# A Nanobody on the Surface of an ASCH Domain

The nanobody covered a patch of an ASCH domain-containing protein where a long loop, part charged and part hydrophobic, lay beside aromatic side chains from the helices and a proline-rich stretch.

Target sequence: MKALTVQQPWAWAIMHGGKTIENRTQNWKYRGPLAIHAGARWSDRGAVSEVVDDAWAKHGGGRVRWDRLGFPMGAIVGVVDLVDVHPESGCCTPWGESAYVEHGGRERRRIVHLVLENPRPLPAPYPCSGALGLWTPPQDIVDHLVTESAGIG

Starting nanobody: QVQLQESGGGLVQAGDSLRLSCAASGRTFSIYVMGWFRQAPGKEREFVAGIRLSDGGTHYADFVKGRFTISRDNVKNTVYLQMNSLKPEDTAVYYCAAGHWVPGVESPSQWSYWGQGTQVTVSS

Modelled complex:
């Protein structure tokens, strides 16, 4: 099982907010179960995103104000299925972006859309460190995720 | 399975201070946020304060106005509510709450675990 580190509130949006597309610049070959790890850093861009605000209004509690306090960080929060990866081509709105993402002075790369399905939130987040890109959790974490996600569709 | 036990309630005079404690036990490794609610007779349960256990980030209800401070001891799995400048309108049962994922911290329905409550009474 592979994992991907995602900043909050984007990780919430994947697990609970109907976010079906993750935007990256690597065209990974992996398909299958993908653990979503909420990173240690908060995304200010995500916090002011109109798409996230719409998702909160629809899925998160309506008129209840959200607060960054209540979002798990530094933890795996659930599992999804990574079913497709394709280059951006004016597709996958509203979650799919078309804007270029620059990575530390390297050549600019076209955005790719990771298509995510079947979000399965953990009953309780699992604390652990993340990593850049697509990474493999330690086996004890993988075993925990398989056990905790097996009974929940 | 998380159990929460409040302590430290009692009867005090207006202007006094009081410190509440809430100890968590059971499967506590994944509790990310703890907090305090209060309920006066005939009133709805209302949010007082919350703390994220990973980094100590806090959120307070507007009525607190700097009078209350929430803090944590992660070694003991305990949070505290320091209540200063107490007023008769602070009289309530104070409940500890805990959760794994509580994006709407002021909503009681977002919290997974609850303590039994501890009475705080402030006389004039």

Numbering ran sequentially along each chain and followed no antibody scheme. At the outset, the binder's CDR1 lay against target Pro72 and the stretch from Ala124 to Pro127, while CDR2 met target Asp67 to Leu69. CDR3 followed the long loop and reached target Trp12, His16 and Trp56.

All structures and binding effects described here were computed, and however plausible, none was measured. Each mutant was built on and compared with the baseline, the best design up to that point.

## The aromatic patch and the prolines

The binder swap Pro103→Leu gave a loss in predicted affinity. In CDR3, the proline had rested against target Trp56 and Phe71 and made a backbone hydrogen bond to target Asp67. The mutant could not be placed reliably and was dropped. Proline's compact ring may have both fitted the aromatic patch and set the shape of the loop.

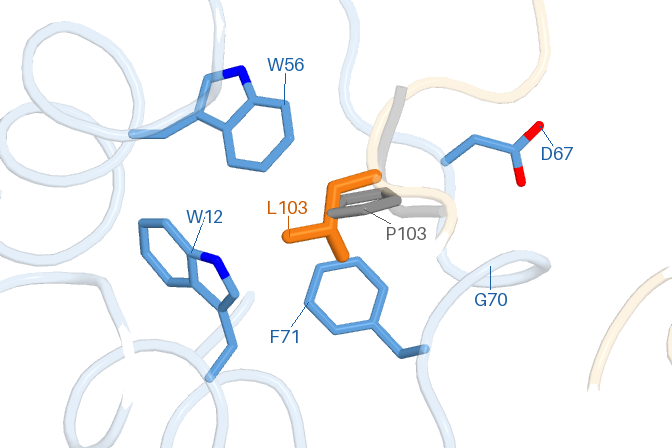
Pro103→Leu near target Trp56, Asp67 and Phe71, with the old side chain gray, the new one orange and target residues blue. Here and below, any dashes link polar atoms that lie close in one sampled model; a bond that most other predictions lack is treated as absent in the text.

With Tyr32→Met applied in CDR1, predicted binding was enhanced. Tyrosine had touched target Pro72, Ala75, Pro125 and Pro127, and methionine kept the prolines while giving up Ala75. A flexible, nonpolar chain may have settled more easily among their rings, although the contacts alone did not explain the gain. This mutant became the baseline.

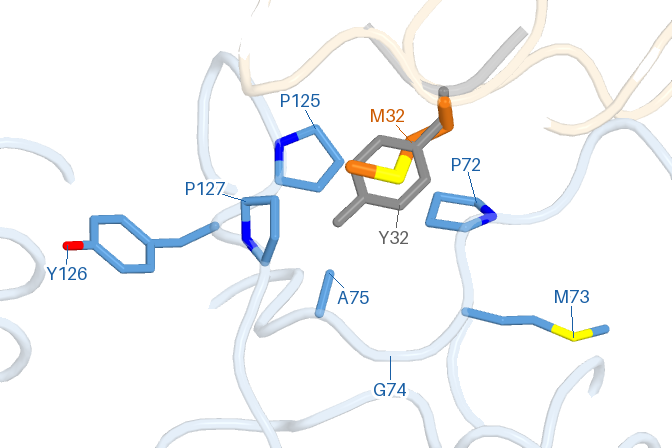
Tyr32→Met beside target Pro72, Ala75, Pro125 and Pro127.

## The long loop around target Leu69

In the mutant carrying Arg52→Met, Ser54→Ile and Gln110→His, modelled recognition was far poorer than in the baseline. Arg52 of CDR2 had hydrogen-bonded to the backbone of target Arg68 and Leu69, while Ser54 and Gln110 had only grazed target Met73 and Trp56, respectively. No dependable complex emerged, and the blame could not be divided among the swaps, all of which were discarded.

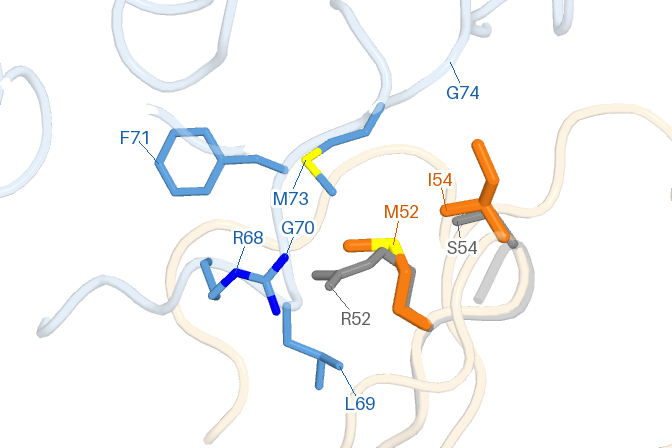
Arg52→Met and Ser54→Ile near target Arg68, Leu69 and Met73.

The computed effect of Arg52→Ser with Val105→Tyr was strongly favorable. Serine gave up the arginine's hydrogen bonds but removed a positive charge from beside target Arg68, which now formed a salt bridge with binder Asp55. In CDR3, tyrosine kept valine's contacts with target Asp67 and Leu69, reached target Arg65, and hydrogen-bonded to Asp67, whose bond to binder His59 was lost. Relief of repulsion and fuller coverage of the loop could each have helped, and both swaps entered the baseline.

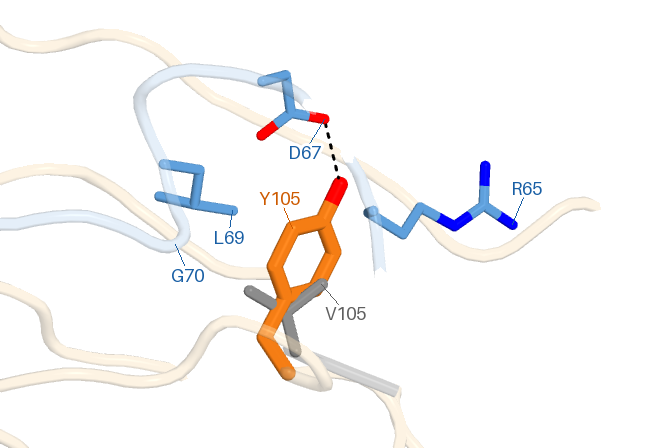
Val105→Tyr against target Arg65, Asp67 and Leu69.

Gly57→Ile left predicted affinity about level. Before and after, this CDR2 position merely brushed target Leu69, so the added hydrophobic bulk apparently found little to cover. The baseline kept its glycine.

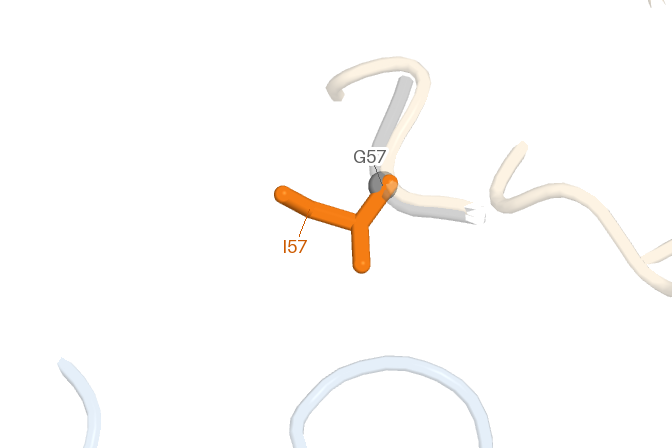
Gly57→Ile, with no target residue close enough to be drawn.

## The proline-rich stretch and its surroundings

With Phe29→Leu and Met32→Trp applied in CDR1, predicted binding was reduced. Tryptophan added target Ala75 and Pro127 to the Pro72 and Pro125 that methionine touched in this baseline. Leucine, however, lost phenylalanine's packing against target Tyr126 and Pro127, and binder Ser30 came away from target Ala124 and Pro125. The losses seemed to outweigh the new contacts, and the pair was set aside.

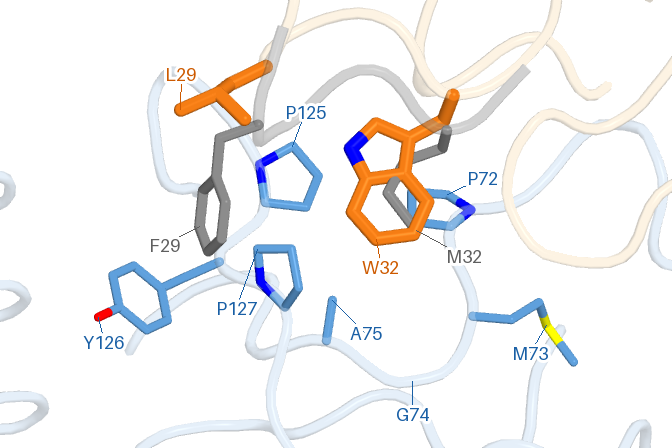
Met32→Trp and Phe29→Leu near target Pro72, Pro125, Tyr126 and Pro127.

In the His100→Tyr and Pro103→Asn mutant, modelled recognition fell far below the baseline. The histidine had lain against target Ala124 and Pro125. The proline had covered target Trp56 and Phe71, its backbone now bonded to target Arg65. The mutant had no trustworthy placement and was rejected. Polar asparagine plausibly suited the aromatic patch poorly, but its effect was not isolated.

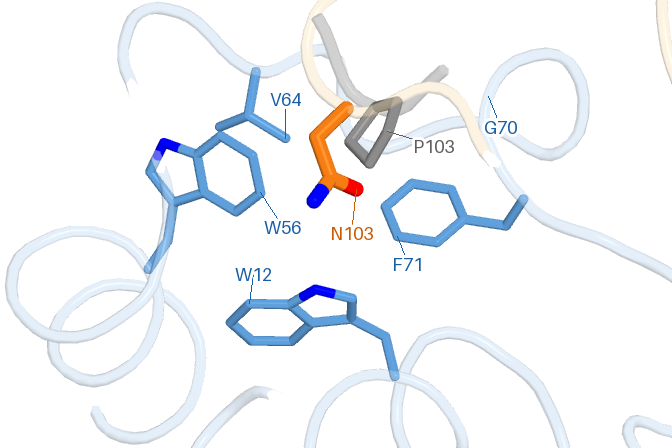
Pro103→Asn, laid onto the earlier design's pose, near target Trp12, Trp56 and Phe71.

The predicted effect of Met32→Leu with Asp55→Tyr was strongly unfavorable. Leucine touched target Pro72 and Pro125 just as methionine had. Tyrosine reached target Ala40, Met73 and Gly74 and made a backbone hydrogen bond with target Arg68, but forfeited the salt bridge to that residue. The lost charge pair was a plausible, unproven cause, and neither swap was kept.

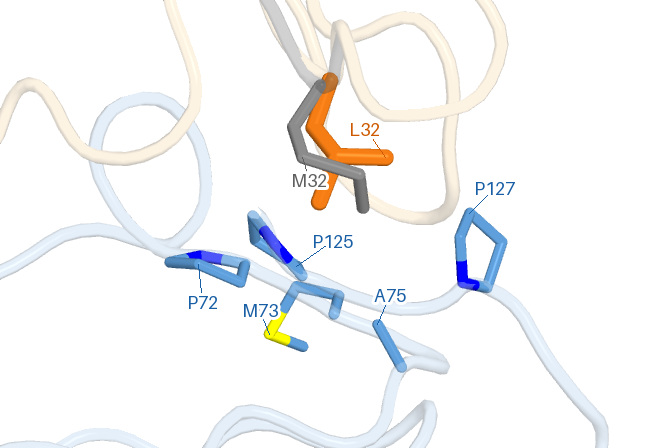
Met32→Leu beside target Pro72 and Pro125.

Met32→Trp alone brought a large loss in predicted affinity. The indole again added target Ala75 and Pro127, but CDR3 loosened: binder Val102 lost its packing against target Gly70, and binder Pro103 and Tyr105 lost their contacts with target Arg65. In this setting, the larger ring may have shifted the nanobody at the expense of the long loop. The baseline stood.

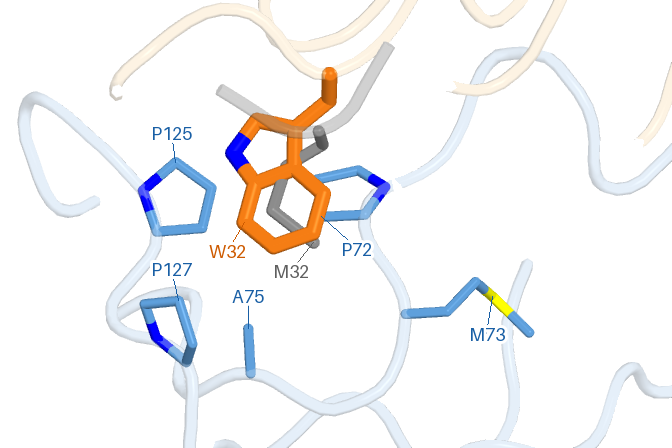
Met32→Trp among target Pro72, Ala75, Pro125 and Pro127.

With only Phe29→Leu applied, binding was expected to weaken. Leucine still met target Pro127 but no longer reached target Tyr126. The loss of that contact between aromatic residues probably went uncompensated here, and the baseline was unchanged.

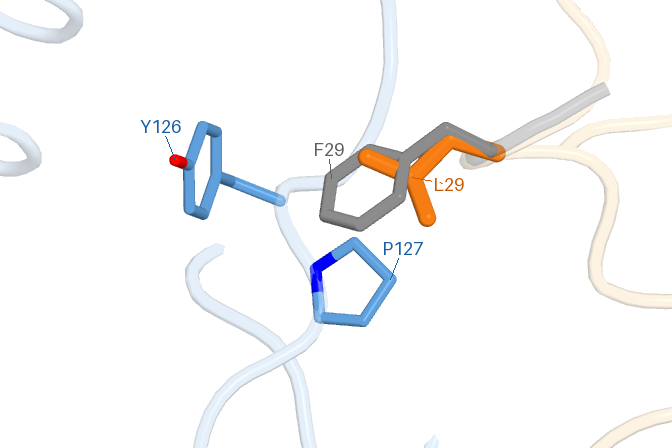
Phe29→Leu beside target Tyr126 and Pro127.

In the Ser30→Trp mutant, computed recognition was much poorer than in the baseline. The small CDR1 serine had sat against target Ala124 and Pro125, where there may have been no room for an indole. No reliable structure was obtained to confirm this, and serine stayed.

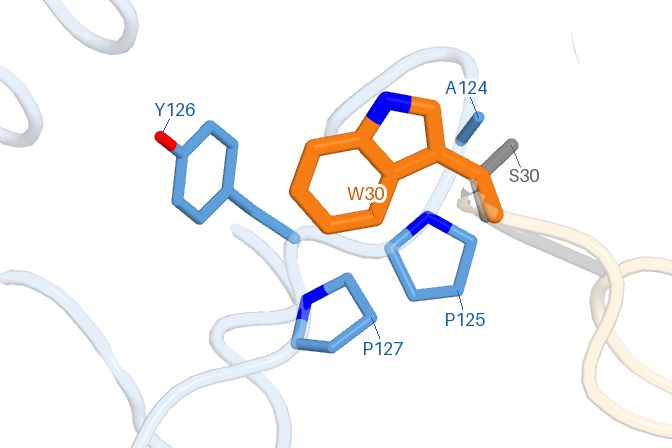
Ser30→Trp, laid onto the earlier design's pose, near target Ala124 and Pro125.

## The surface beneath CDR3

Together, Ser52→His, Val102→Ile and Tyr105→His had a strongly unfavorable effect on predicted binding. His52 gained packing against target Leu69 and Met73 and a hydrogen bond to the backbone of target Phe71, while Ile102 preserved valine's contacts with target Gly70. His105 kept only target Leu69, letting go of Arg65 and Asp67, and binder Pro103 lost its bond to Arg65. The gains in CDR2 apparently could not repay the losses in CDR3, and the mutant was dropped.

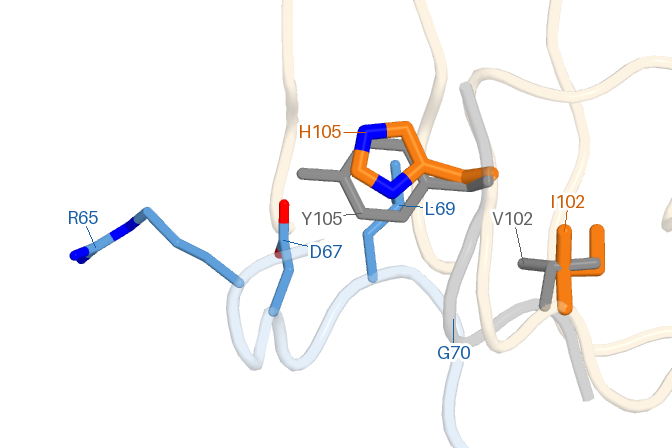
Tyr105→His and Val102→Ile near target Arg65, Asp67, Leu69 and Gly70.

The combination of Ser52→Gln, Trp101→Phe and Tyr105→Gln gave a steep loss in predicted affinity. Ser52 had only skimmed target Leu69, but Trp101 had spanned target Trp12, His16, Phe71, Pro72 and Val77, and Tyr105 had lain along the long loop. Replacing both large rings probably removed much buried surface, although the mutant's position was too uncertain to show it. None of the swaps was retained.

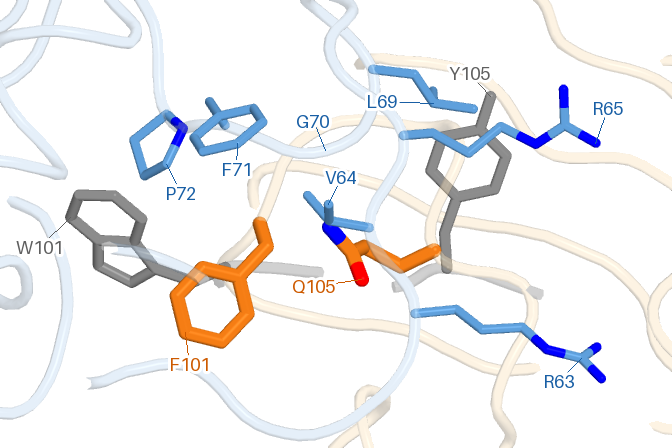
Trp101→Phe and Tyr105→Gln, laid onto the earlier design's pose, near target Arg65, Leu69, Phe71 and Pro72.

With Phe29→Leu and Tyr105→Val applied, modelled binding was greatly reduced. Leucine again lost target Tyr126, and valine lacked tyrosine's contact with target Arg65 and its hydrogen bond to target Asp67. Binder His59 and Pro103 regained bonds to Asp67, but binder Asp55 lost its salt bridge. Because Phe29→Leu alone had cost less, this discarded mutant suggested that Tyr105 contributed in its own right.

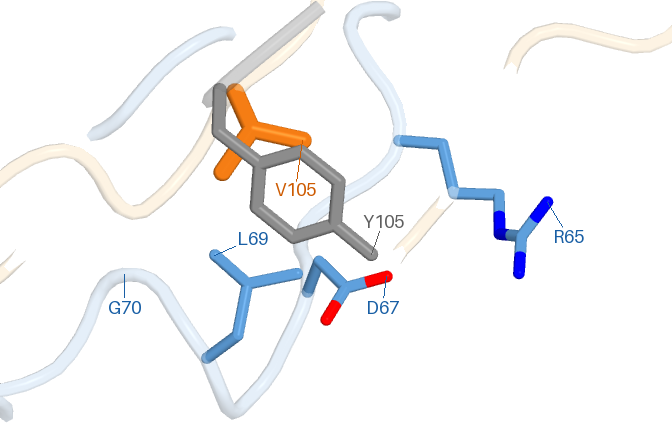
Tyr105→Val beside target Arg65, Asp67 and Leu69.

In the Pro103→Tyr and Gly104→Ala mutant, predicted recognition was far poorer than in the baseline. Proline had fitted against target Trp56 and Phe71, while glycine had scarcely reached target Arg63 and Val64. A proline followed by glycine often favors a tight turn, which these swaps may have disturbed. No convincing complex was found, and the baseline held.

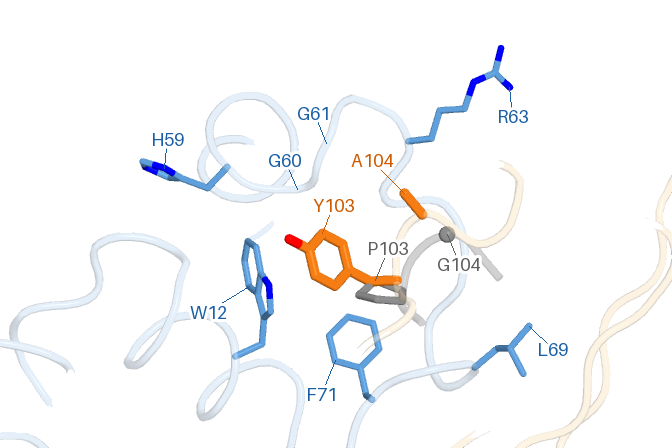
Pro103→Tyr and Gly104→Ala near target Trp12, Arg63, Leu69 and Phe71.

## From target Pro125 across to Arg65

The computed effect of Phe29→Leu, Met32→Trp and His100→Thr together was favorable. Leu29 left target Tyr126 and Pro127, Trp32 spread over target Pro72, Ala75, Pro125 and Pro127, and Thr100 kept target Pro125 while releasing Ala124. Elsewhere, binder Ser54 gained a hydrogen bond to the backbone of target Met73, binder Val33 met target Gly70, and binder Trp101 reached target Ala11.

The same CDR1 pair had fared worse than this baseline when His100 was present, so threonine made the difference in this combination. Positions 32 and 100 both touched target Pro125, and a smaller residue at one may have made room for a larger residue at the other. All three swaps were carried forward.

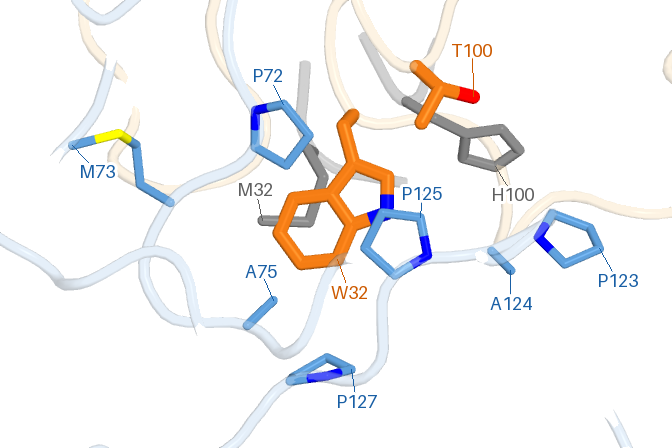
Met32→Trp and His100→Thr around target Pro72, Ala124, Pro125 and Pro127.

Ser54→Gly, Pro103→Ser and Gly104→Asp produced a large loss in predicted affinity. Ser54 had bonded to target Met73, Pro103 had nestled against target Trp56, Trp66 and Phe71, and Gly104 had lightly touched target Trp56 and Val64. Like every other mutant lacking that proline, this one could not be positioned with confidence, though the accompanying swaps may have shared the blame. It was not kept.

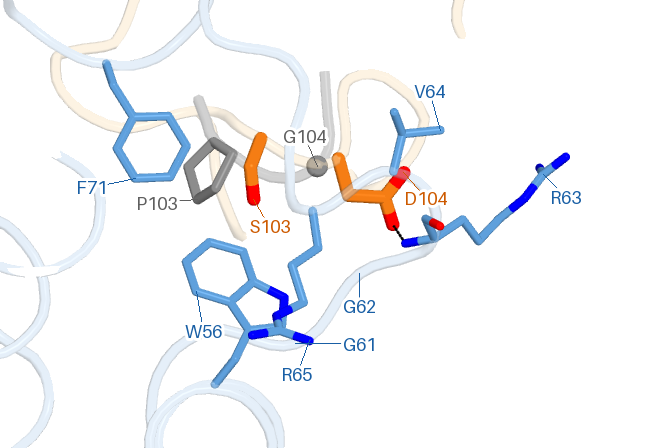
Pro103→Ser and Gly104→Asp near target Trp56, Val64 and Phe71.

With Tyr105→Trp applied, predicted binding was reduced. Tryptophan still covered target Arg65, Asp67 and Leu69, but the hydrogen bond to Asp67 disappeared, as did the contact between binder His59 and target Arg65. The position seemed to reward a well-placed hydroxyl in addition to an aromatic face, and tyrosine remained.

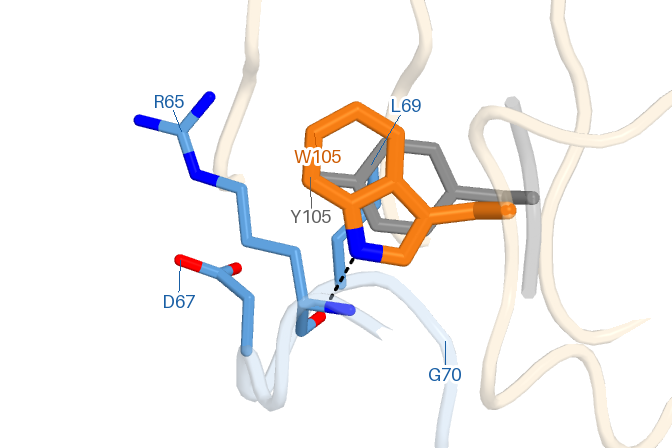
Tyr105→Trp against target Arg65, Asp67 and Leu69.

## The interface as a whole

The best design carried Phe29→Leu, Tyr32→Trp, Arg52→Ser, His100→Thr and Val105→Tyr. It was predicted to bind far better than the starting nanobody, and its interface was modelled with confidence.

Final nanobody: QVQLQESGGGLVQAGDSLRLSCAASGRTLSIWVMGWFRQAPGKEREFVAGISLSDGGTHYADFVKGRFTISRDNVKNTVYLQMNSLKPEDTAVYYCAAGTWVPGYESPSQWSYWGQGTQVTVSS

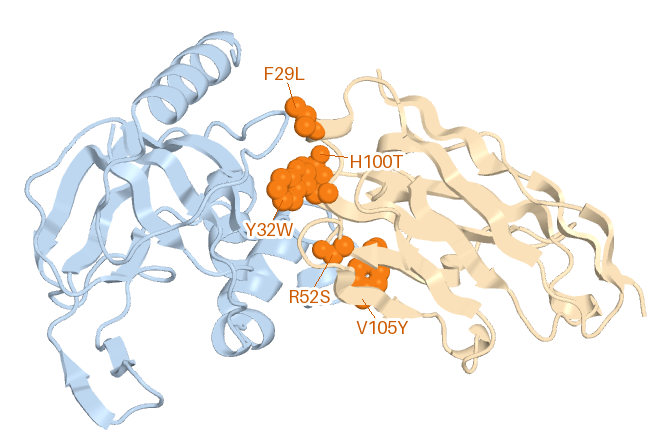
The final complex, with the target pale blue, the binder pale orange and the side chains that differ from the start as orange spheres.

The predictions favored a binder anchored through CDR3. Its Trp101 offered a broad ring to the surface around target Trp12 and Phe71, its Val102 paired backbone to backbone with target Gly70, and its compact Pro103 lay against the aromatic patch. At binder position 105 they preferred tyrosine, which combined packing with a hydrogen bond to target Asp67.

In CDR2, the favored arrangement had a small, neutral residue at 52, a serine at 54 bonding to the target backbone, and an acid at 55 facing target Arg68. The target's prolines suited a hydrophobic side chain at binder position 32, chosen with its neighbors in mind: methionine alongside His100, or tryptophan alongside Thr100 and Leu29.

The predictions argued against bulk at binder position 30 and against replacing Pro103 or Tyr105. More tentatively, since those swaps came in groups, they argued against a positive charge at 52 and against giving up Asp55 or Trp101. Added contacts at one position were no assurance of better predicted binding when another part of the interface loosened.